Nanobody substitutions against lumazine-binding protein

The target is lumazine-binding protein from Pseudomonadota.

Target sequence: MTSINEFELLYDIVQDYFDGLHYGDVEKLRSIFHADAFLKAPGSRRSLEQWLSAVASRPVPSQQGRSYDFKLLSIEVIKDQAMVKLECPLFEHRYIDFLGLLKEDGCWKIVTKMYTDLKAE

Starting nanobody, numbered sequentially along the chain: EVQLVESGGGVVQPGGSLRLSCAASGFTIDNYIMYWYRQAAGIERELIASIAPLDQKYYVDSVKGRFTISRDNSENTMYLQMNSLRAEDTGLYYCAARDVLGRGAPRPLYWGQGTLVTVSS

Structure prediction before any mutation:
């Protein structure tokens, strides 16, 4: 059972995360996050639903002709814990996202996102 | 057109070594999980090793410590170094690949044609 594909499962979640951002797909994003997840940056703490509301209300990158330029920078898996670092260009921002994931009941979910915008002053 | 072409199979004595190659064309392997499967007579095809885009490697217990998966993105080729070969390693060895960082719908597993490895005294 544990001999299969933990990286394959995590790569699928990363793909869904990138697609969710690029296409503004709130339901896809909701499906890969734990409901109790929080999104954090210096001075900012948002619940999952607060963040998804922001995604739903902002312009959609694909509809604005933005490039699909997301990158996986690193992935570490130890047992039921994973940490993923991503580069996410969104509009005039260049975010670095640190995603923490847990495997519970055979299913990986994002439980935390910490992030920073490399282009912010 | 996606193609995977295995080579390097042959006949070897127990305790011997072989190096398999999987040359890819029609795509660049850097965003793919690449796999080695083997099929012995009368047995279902089994995953034996994989390598993910950031060089995360997986091996089944029966080959761990004896086989080494690697890849060279500049040659668009994956390798399997097989050492300390045993009679039970005899079988048809398949290369497979799956895109995990591109956009879009379901990502099928692409297959090579296989290369035969025979371990006999």
């Amino acid at each position: 059972m544990t001999s299969i594909n933990e990286f394959e499962l995590l790569y699928d979640i990363v793909q869904d995360y990138f697609d969710g951002l690029h296409y503004g797909d709130v339901e896809k994003l909701r499906s890969i996050f734990h409901a109790d997840a929080f999104l954090k940056a210096p001075g900012s703490r948002r619940s999952l639903e607060q963040w998804l509301s922001a995604v739903a209300s902002r312009p959609v990158p694909s509809q604005q002709g933005r490039s699909y330029d997301f990158k996986l920078l690193s992935i570490e898996v130890i047992k039921d814990q994973a940490m993923v670092k991503l580069e996410c260009p969104l509009f005039e921002h260049r975010y670095i996202d640190f995603l923490g994931l847990l495997k519970e009941d055979g299913c990986w979910k994002i439980v935390t996102k910490m992030y920073t915008d490399l282009k912010a002053e | 057109e996606v193609q995977l072409v295995e080579s390097g199979g042959g006949v070897v004595q127990p305790g011997g070594s072989l190096r398999l190659s999987c040359a890819a064309s029609g795509f660049t392997i850097d965003n793919y999980i690449m796999y080695w499967y083997r099929q012995a007579a009368g047995i279902e095809r089994e995953l034996i090793a994989s390598i993910a885009p950031l060089d995360q490697k997986y091996y089944v217990d029966s080959v761990k410590g004896r086989f080494t998966i690697s890849r060279d993105n500049s040659e668009n080729t994956m390798y399997l170094q097989m050492n300390s070969l045993r009679a039970e390693d005899t079988g048809l060895y398949y290369c497979a690949a799956r895109d995990v960082l591109g956009r879009g719908a379901p990502r099928p597993l692409y297959w090579g044609q296989g290369t035969l490895v025979t371990v006999s005294s």

All structures here are computer models, and the effects on binding are predicted from them rather than measured.

1. V100L, in the nanobody's CDR3, is expected to hurt binding relative to the starting design. Val100 rests against Tyr11 on a target helix, whereas the leucine variant cannot be placed reliably on the target. Leucine reaches farther and branches one carbon later, so the space beside that ring may suit only a compact side chain. The start remains the running best.

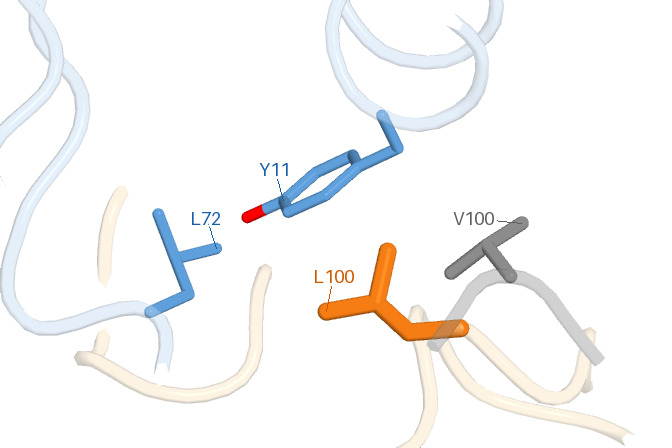
V100L, with the old side chain in gray, the new one in orange, and target Tyr11 and Leu72 in blue. Each close-up shows one of several predicted models, with close polar atoms joined by dashes; the text goes by what most predictions agree on, which may be fewer bonds.

2. R98Y, also in CDR3, is expected to hurt. Arg98 forms salt bridges with Glu8 and Asp12 on the target helix, and with tyrosine the binding mode becomes uncertain. A neutral ring probably cannot replace a positive charge between these carboxylates, so arginine stays.

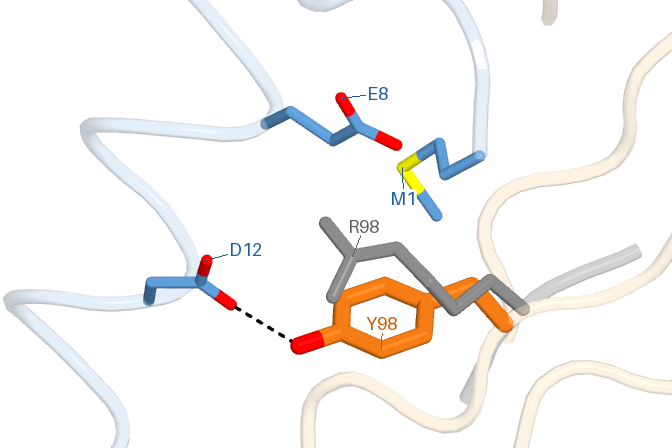
R98Y beside target Met1, Glu8 and Asp12.

3. In CDR2, L54V is expected to hurt. Leu54 lies against target strand residues Leu72 and Ser74 while its backbone hydrogen bonds to target Tyr11. The valine variant has no dependable pose and is dropped. Valine is still hydrophobic, but it may be too short to reach the strand.

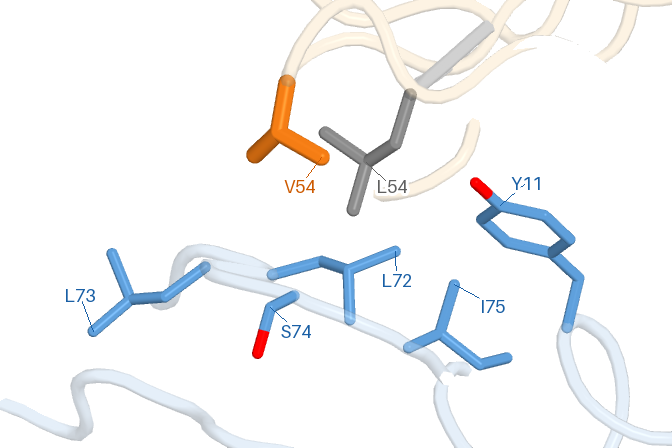
L54V with target Tyr11 and the strand from Leu72 to Ile75.

4. At the same position, L54W is expected to hurt too. Leucine's fit against the target strand gives way to an uncertain placement, perhaps because the indole is too bulky. With both a smaller and a larger residue faring worse, shape seems to matter more than hydrophobicity alone. Leu54 is retained.

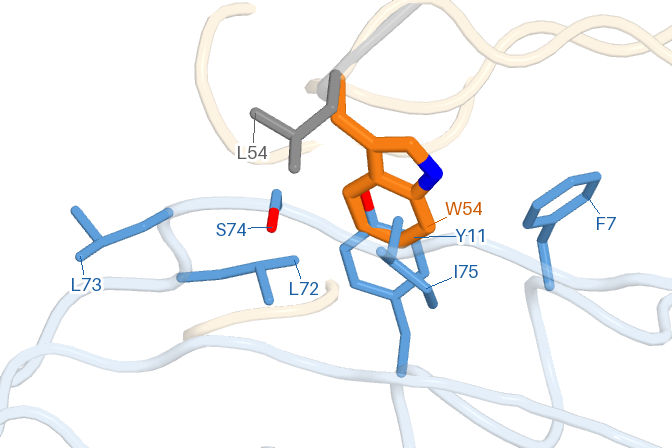
L54W laid onto the earlier design's pose, with target Phe7, Tyr11 and Leu72 to Ile75.

5. The CDR2 substitution Y58L is expected to make little difference. Tyr58 touches Ser3 in the target's N-terminal loop, while leucine meets target Asn5 and Phe7. Meanwhile, the salt bridge to target Asp12 passes from binder Arg98 to Arg107. These exchanges may roughly cancel, and the running best keeps tyrosine.

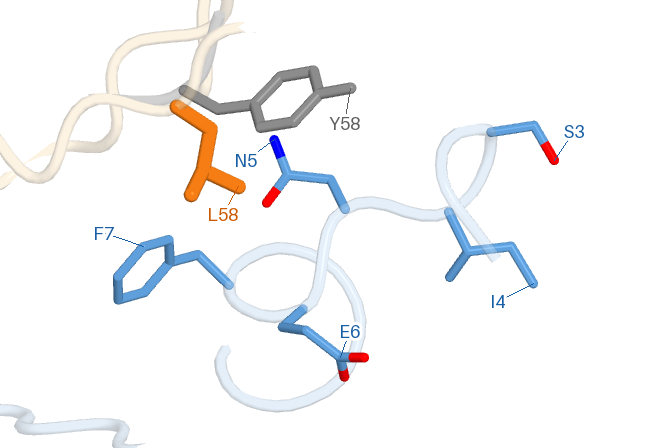
Y58L alongside target residues Ser3 to Phe7.

6. D99N, in CDR3, is expected to help and becomes the running best. Neither aspartate nor asparagine makes a steady contact with the target, so the contacts do not explain the gain. One possibility is that removing a negative charge suits a loop facing an acidic helix.

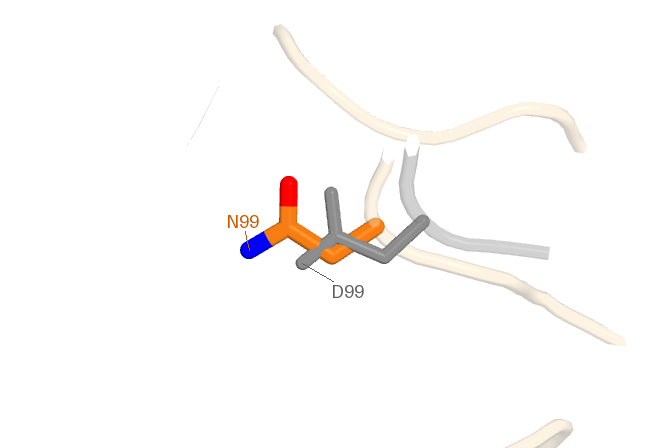
D99N, with no target residue near enough to be drawn.

7. Combining I33L in CDR1, L54I in CDR2 and G102L in CDR3 is expected to hurt badly. In the running best, Ile33 leans on target Glu8, Leu54 meets the target strand, and the Gly102 backbone hydrogen bonds to target Gln15 and Tyr68. The variant has no trustworthy pose and is discarded. Altered branching or added bulk could be responsible, but this step cannot single out one substitution.

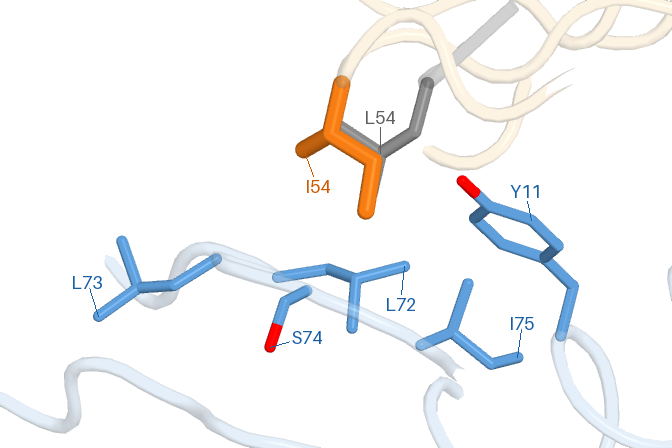
L54I near target Tyr11 and Leu72 to Ile75.

8. On its own, G102F is expected to hurt. Glycine's backbone hydrogen bonds to target Gln15 and Tyr68 give way to glancing contact with those residues. The nanobody also shifts, and its Tyr58 loses contact with target Ile4. The ring probably keeps CDR3 from approaching closely, and glycine stays.

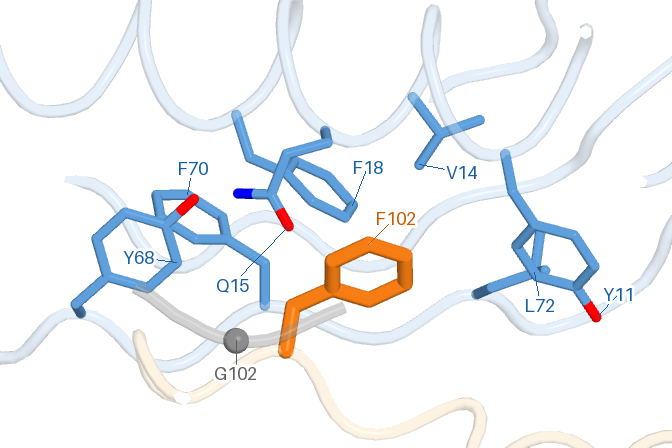
G102F among target residues including Gln15, Phe18 and Tyr68.

9. Back in CDR2, Q56L is expected to hurt severely. Gln56 sits against target Phe7 and Tyr11 and hydrogen bonds to the latter, while the leucine variant finds no reliable placement. Aromatic neighbors might seem to invite a hydrophobic residue, but leucine's side chain cannot hydrogen bond, which likely accounts for the loss. Glutamine is kept.

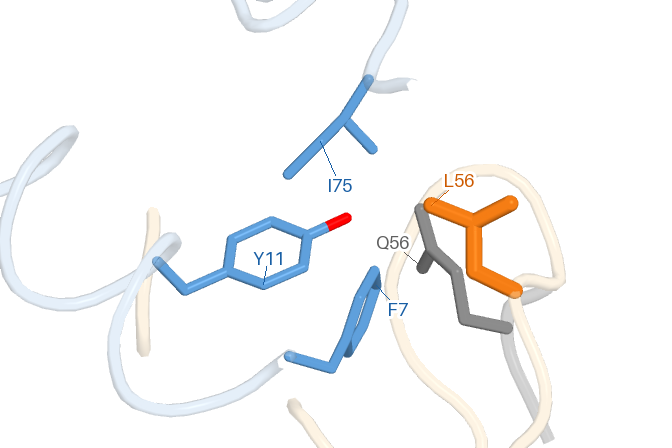
Q56L with target Phe7, Tyr11 and Ile75.

10. G102H is expected to hurt a great deal. Where glycine brings the CDR3 backbone up to target Gln15 and Tyr68, histidine leaves the complex poorly defined. A polar ring does not rescue what a nonpolar one disrupts, suggesting that this position needs glycine's small size or backbone freedom. The running best is unchanged.

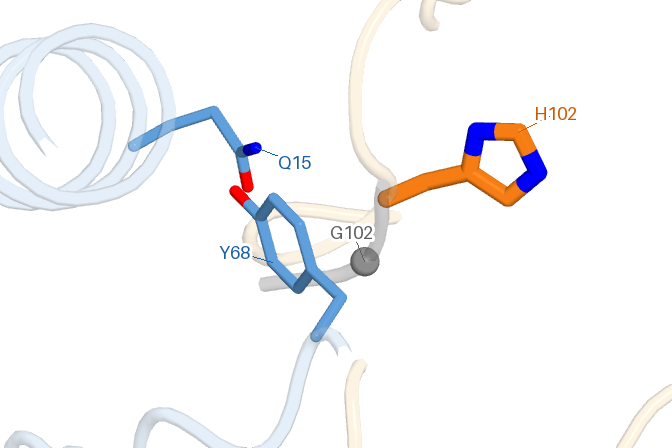
G102H next to target Gln15 and Tyr68.

11. The neighboring substitution L101T is expected to hurt. Leu101 nestles against target Tyr11 and Leu72, and its backbone hydrogen bonds to target Gln15. Threonine keeps that bond but loses the packing, probably because it is shorter and more polar. A new backbone hydrogen bond from binder Gly104 to target Asp19 apparently does not compensate, so leucine remains.

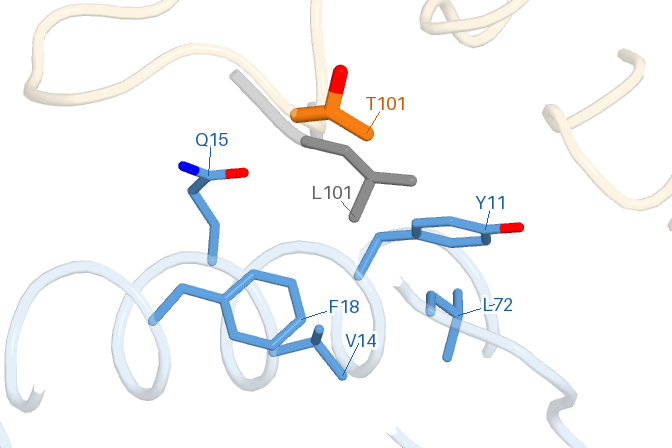
L101T with target Tyr11, Val14, Gln15, Phe18 and Leu72.

12. Y58K is expected to hurt substantially and is not carried forward. Tyr58 rests on target Ile4 in the running best, but no convincing pose emerges with lysine. Since leucine is tolerated in step 5, the likely problem is placing a charge against a partly nonpolar patch, more than losing the ring.

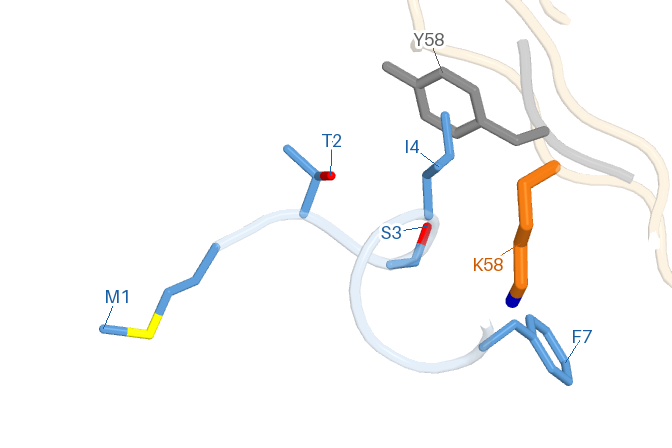
Y58K near target Met1 to Ile4 and Phe7.

13. Together, Q56W, Y58W and L101N are expected to hurt heavily. The original residues supply a hydrogen bond to target Tyr11 and packing against target Ile4, Phe7, Tyr11 and Leu72. The variant cannot be positioned with confidence and is set aside. The tryptophans may crowd CDR2, and asparagine removes hydrophobic surface from CDR3, but their effects cannot be separated.

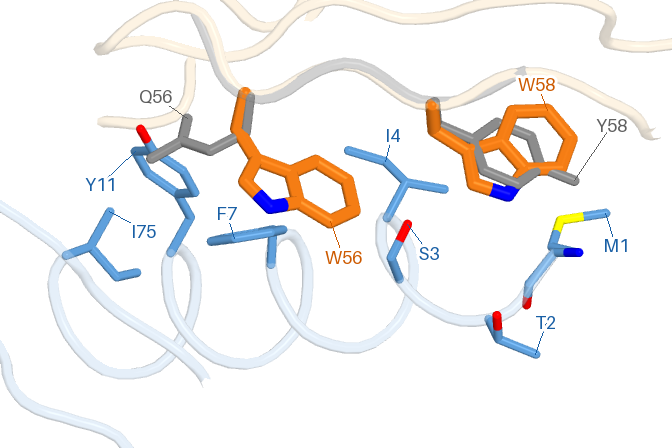
Q56W and Y58W laid onto the earlier design's pose, with target residues including Ile4, Phe7, Tyr11 and Ile75.

14. Together, Y58F, V100T and R103Y are expected to help, and all three enter the running best. Phe58 covers target Ser3, Ile4 and Asn5, where tyrosine meets only Ile4. Thr100, close to valine in shape, stays against target Tyr11, and Tyr103 takes over arginine's contact with target Tyr68. Binder Leu101 also gains contact with target Val14. Broader packing may explain the improvement, though no single substitution can take the credit.

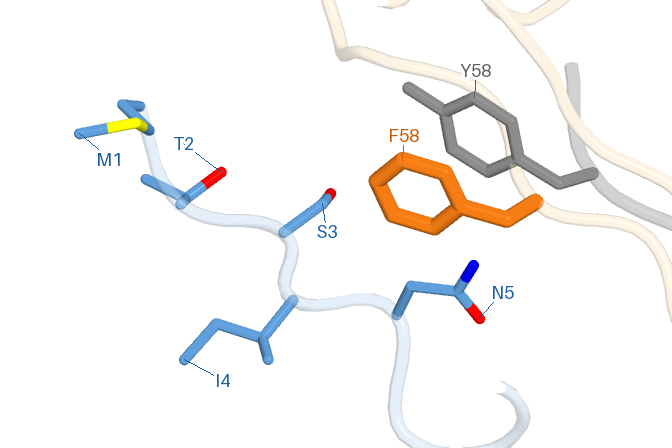
Y58F alongside target Met1 to Asn5.

15. R107K, in CDR3, is expected to hurt sharply. Arg107 lies against target Gln15, hydrogen bonds to it and forms a salt bridge with target Asp19, whereas lysine only grazes Gln15. Binder Tyr103 picks up target Tyr23, but Leu101 loses its packing against target Tyr11, Val14 and Leu72. Charge alone seems insufficient: arginine's longer reach and forked guanidinium group may hold the whole loop in place. Arg107 stays.

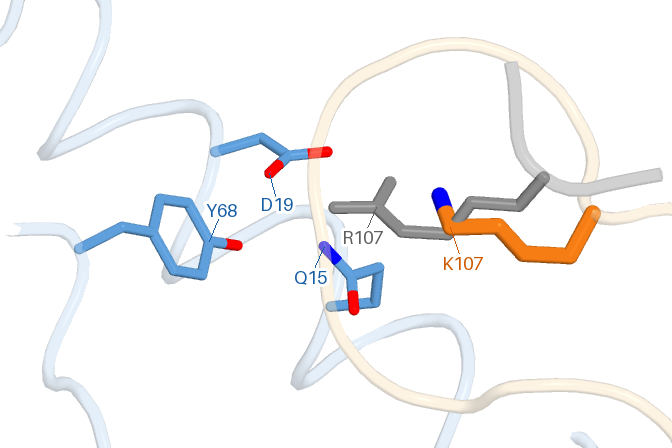
R107K with target Gln15, Asp19 and Tyr68.

16. Y103P, also in CDR3, is expected to help and is carried forward. Tyrosine and proline both rest against Tyr68 in a target loop, so the contacts alone do not explain the difference. Proline may steady CDR3 by restricting its backbone while still offering a nonpolar face to the target's ring.

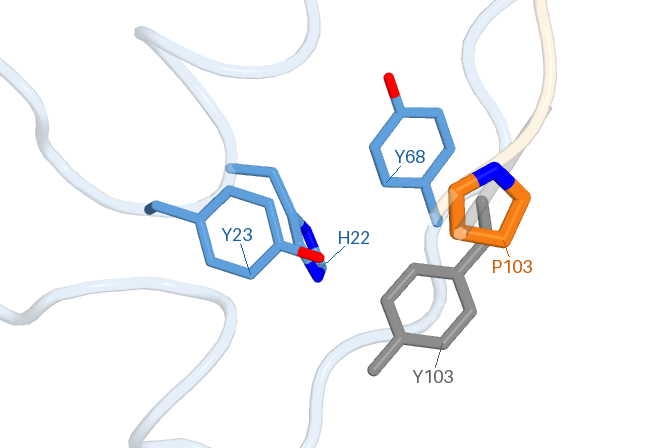
Y103P near target His22, Tyr23 and Tyr68.

The best design overall is the one from step 16. It carries Y58F, D99N, V100T and R103P relative to the start and is predicted to bind far better, with a confidently modelled interface.

Final nanobody: EVQLVESGGGVVQPGGSLRLSCAASGFTIDNYIMYWYRQAAGIERELIASIAPLDQKFYVDSVKGRFTISRDNSENTMYLQMNSLRAEDTGLYYCAARNTLGPGAPRPLYWGQGTLVTVSS

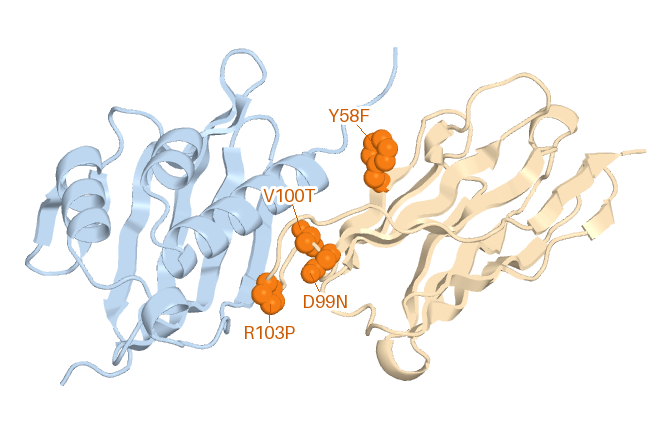
The whole final complex, with the target in pale blue, the binder in pale orange and side chains that differ from the start as orange spheres.

The predictions favor a binder that surrounds target Tyr11. Nanobody Ile33, Ala52, Pro53, Gln56, Thr100 and Leu101 all lie against it, while Gln56 and the Leu54 backbone hydrogen bond to it. Leucine is favored at binder positions 54 and 101, where it reaches target Leu72, and position 100 suits a compact, beta-branched residue.

Along the helix's polar face, the models favor binder Tyr35 hydrogen bonding to target Glu8, Arg98 pairing with target Glu8 and Asp12, and Arg107 engaging target Gln15 and Asp19. Elsewhere on the binder they prefer an uncharged, hydrophobic residue such as phenylalanine at 58, asparagine over aspartate at 99, and glycine followed by proline at 102 and 103, beside target Tyr68.

The same predictions argue against bulk at 102, a longer side chain at 100, reshaping Leu54, lysine at 58, a small polar residue at 101, and giving up the amide of Gln56. They also disfavor replacing either helix-facing arginine, even with lysine in the case of Arg107.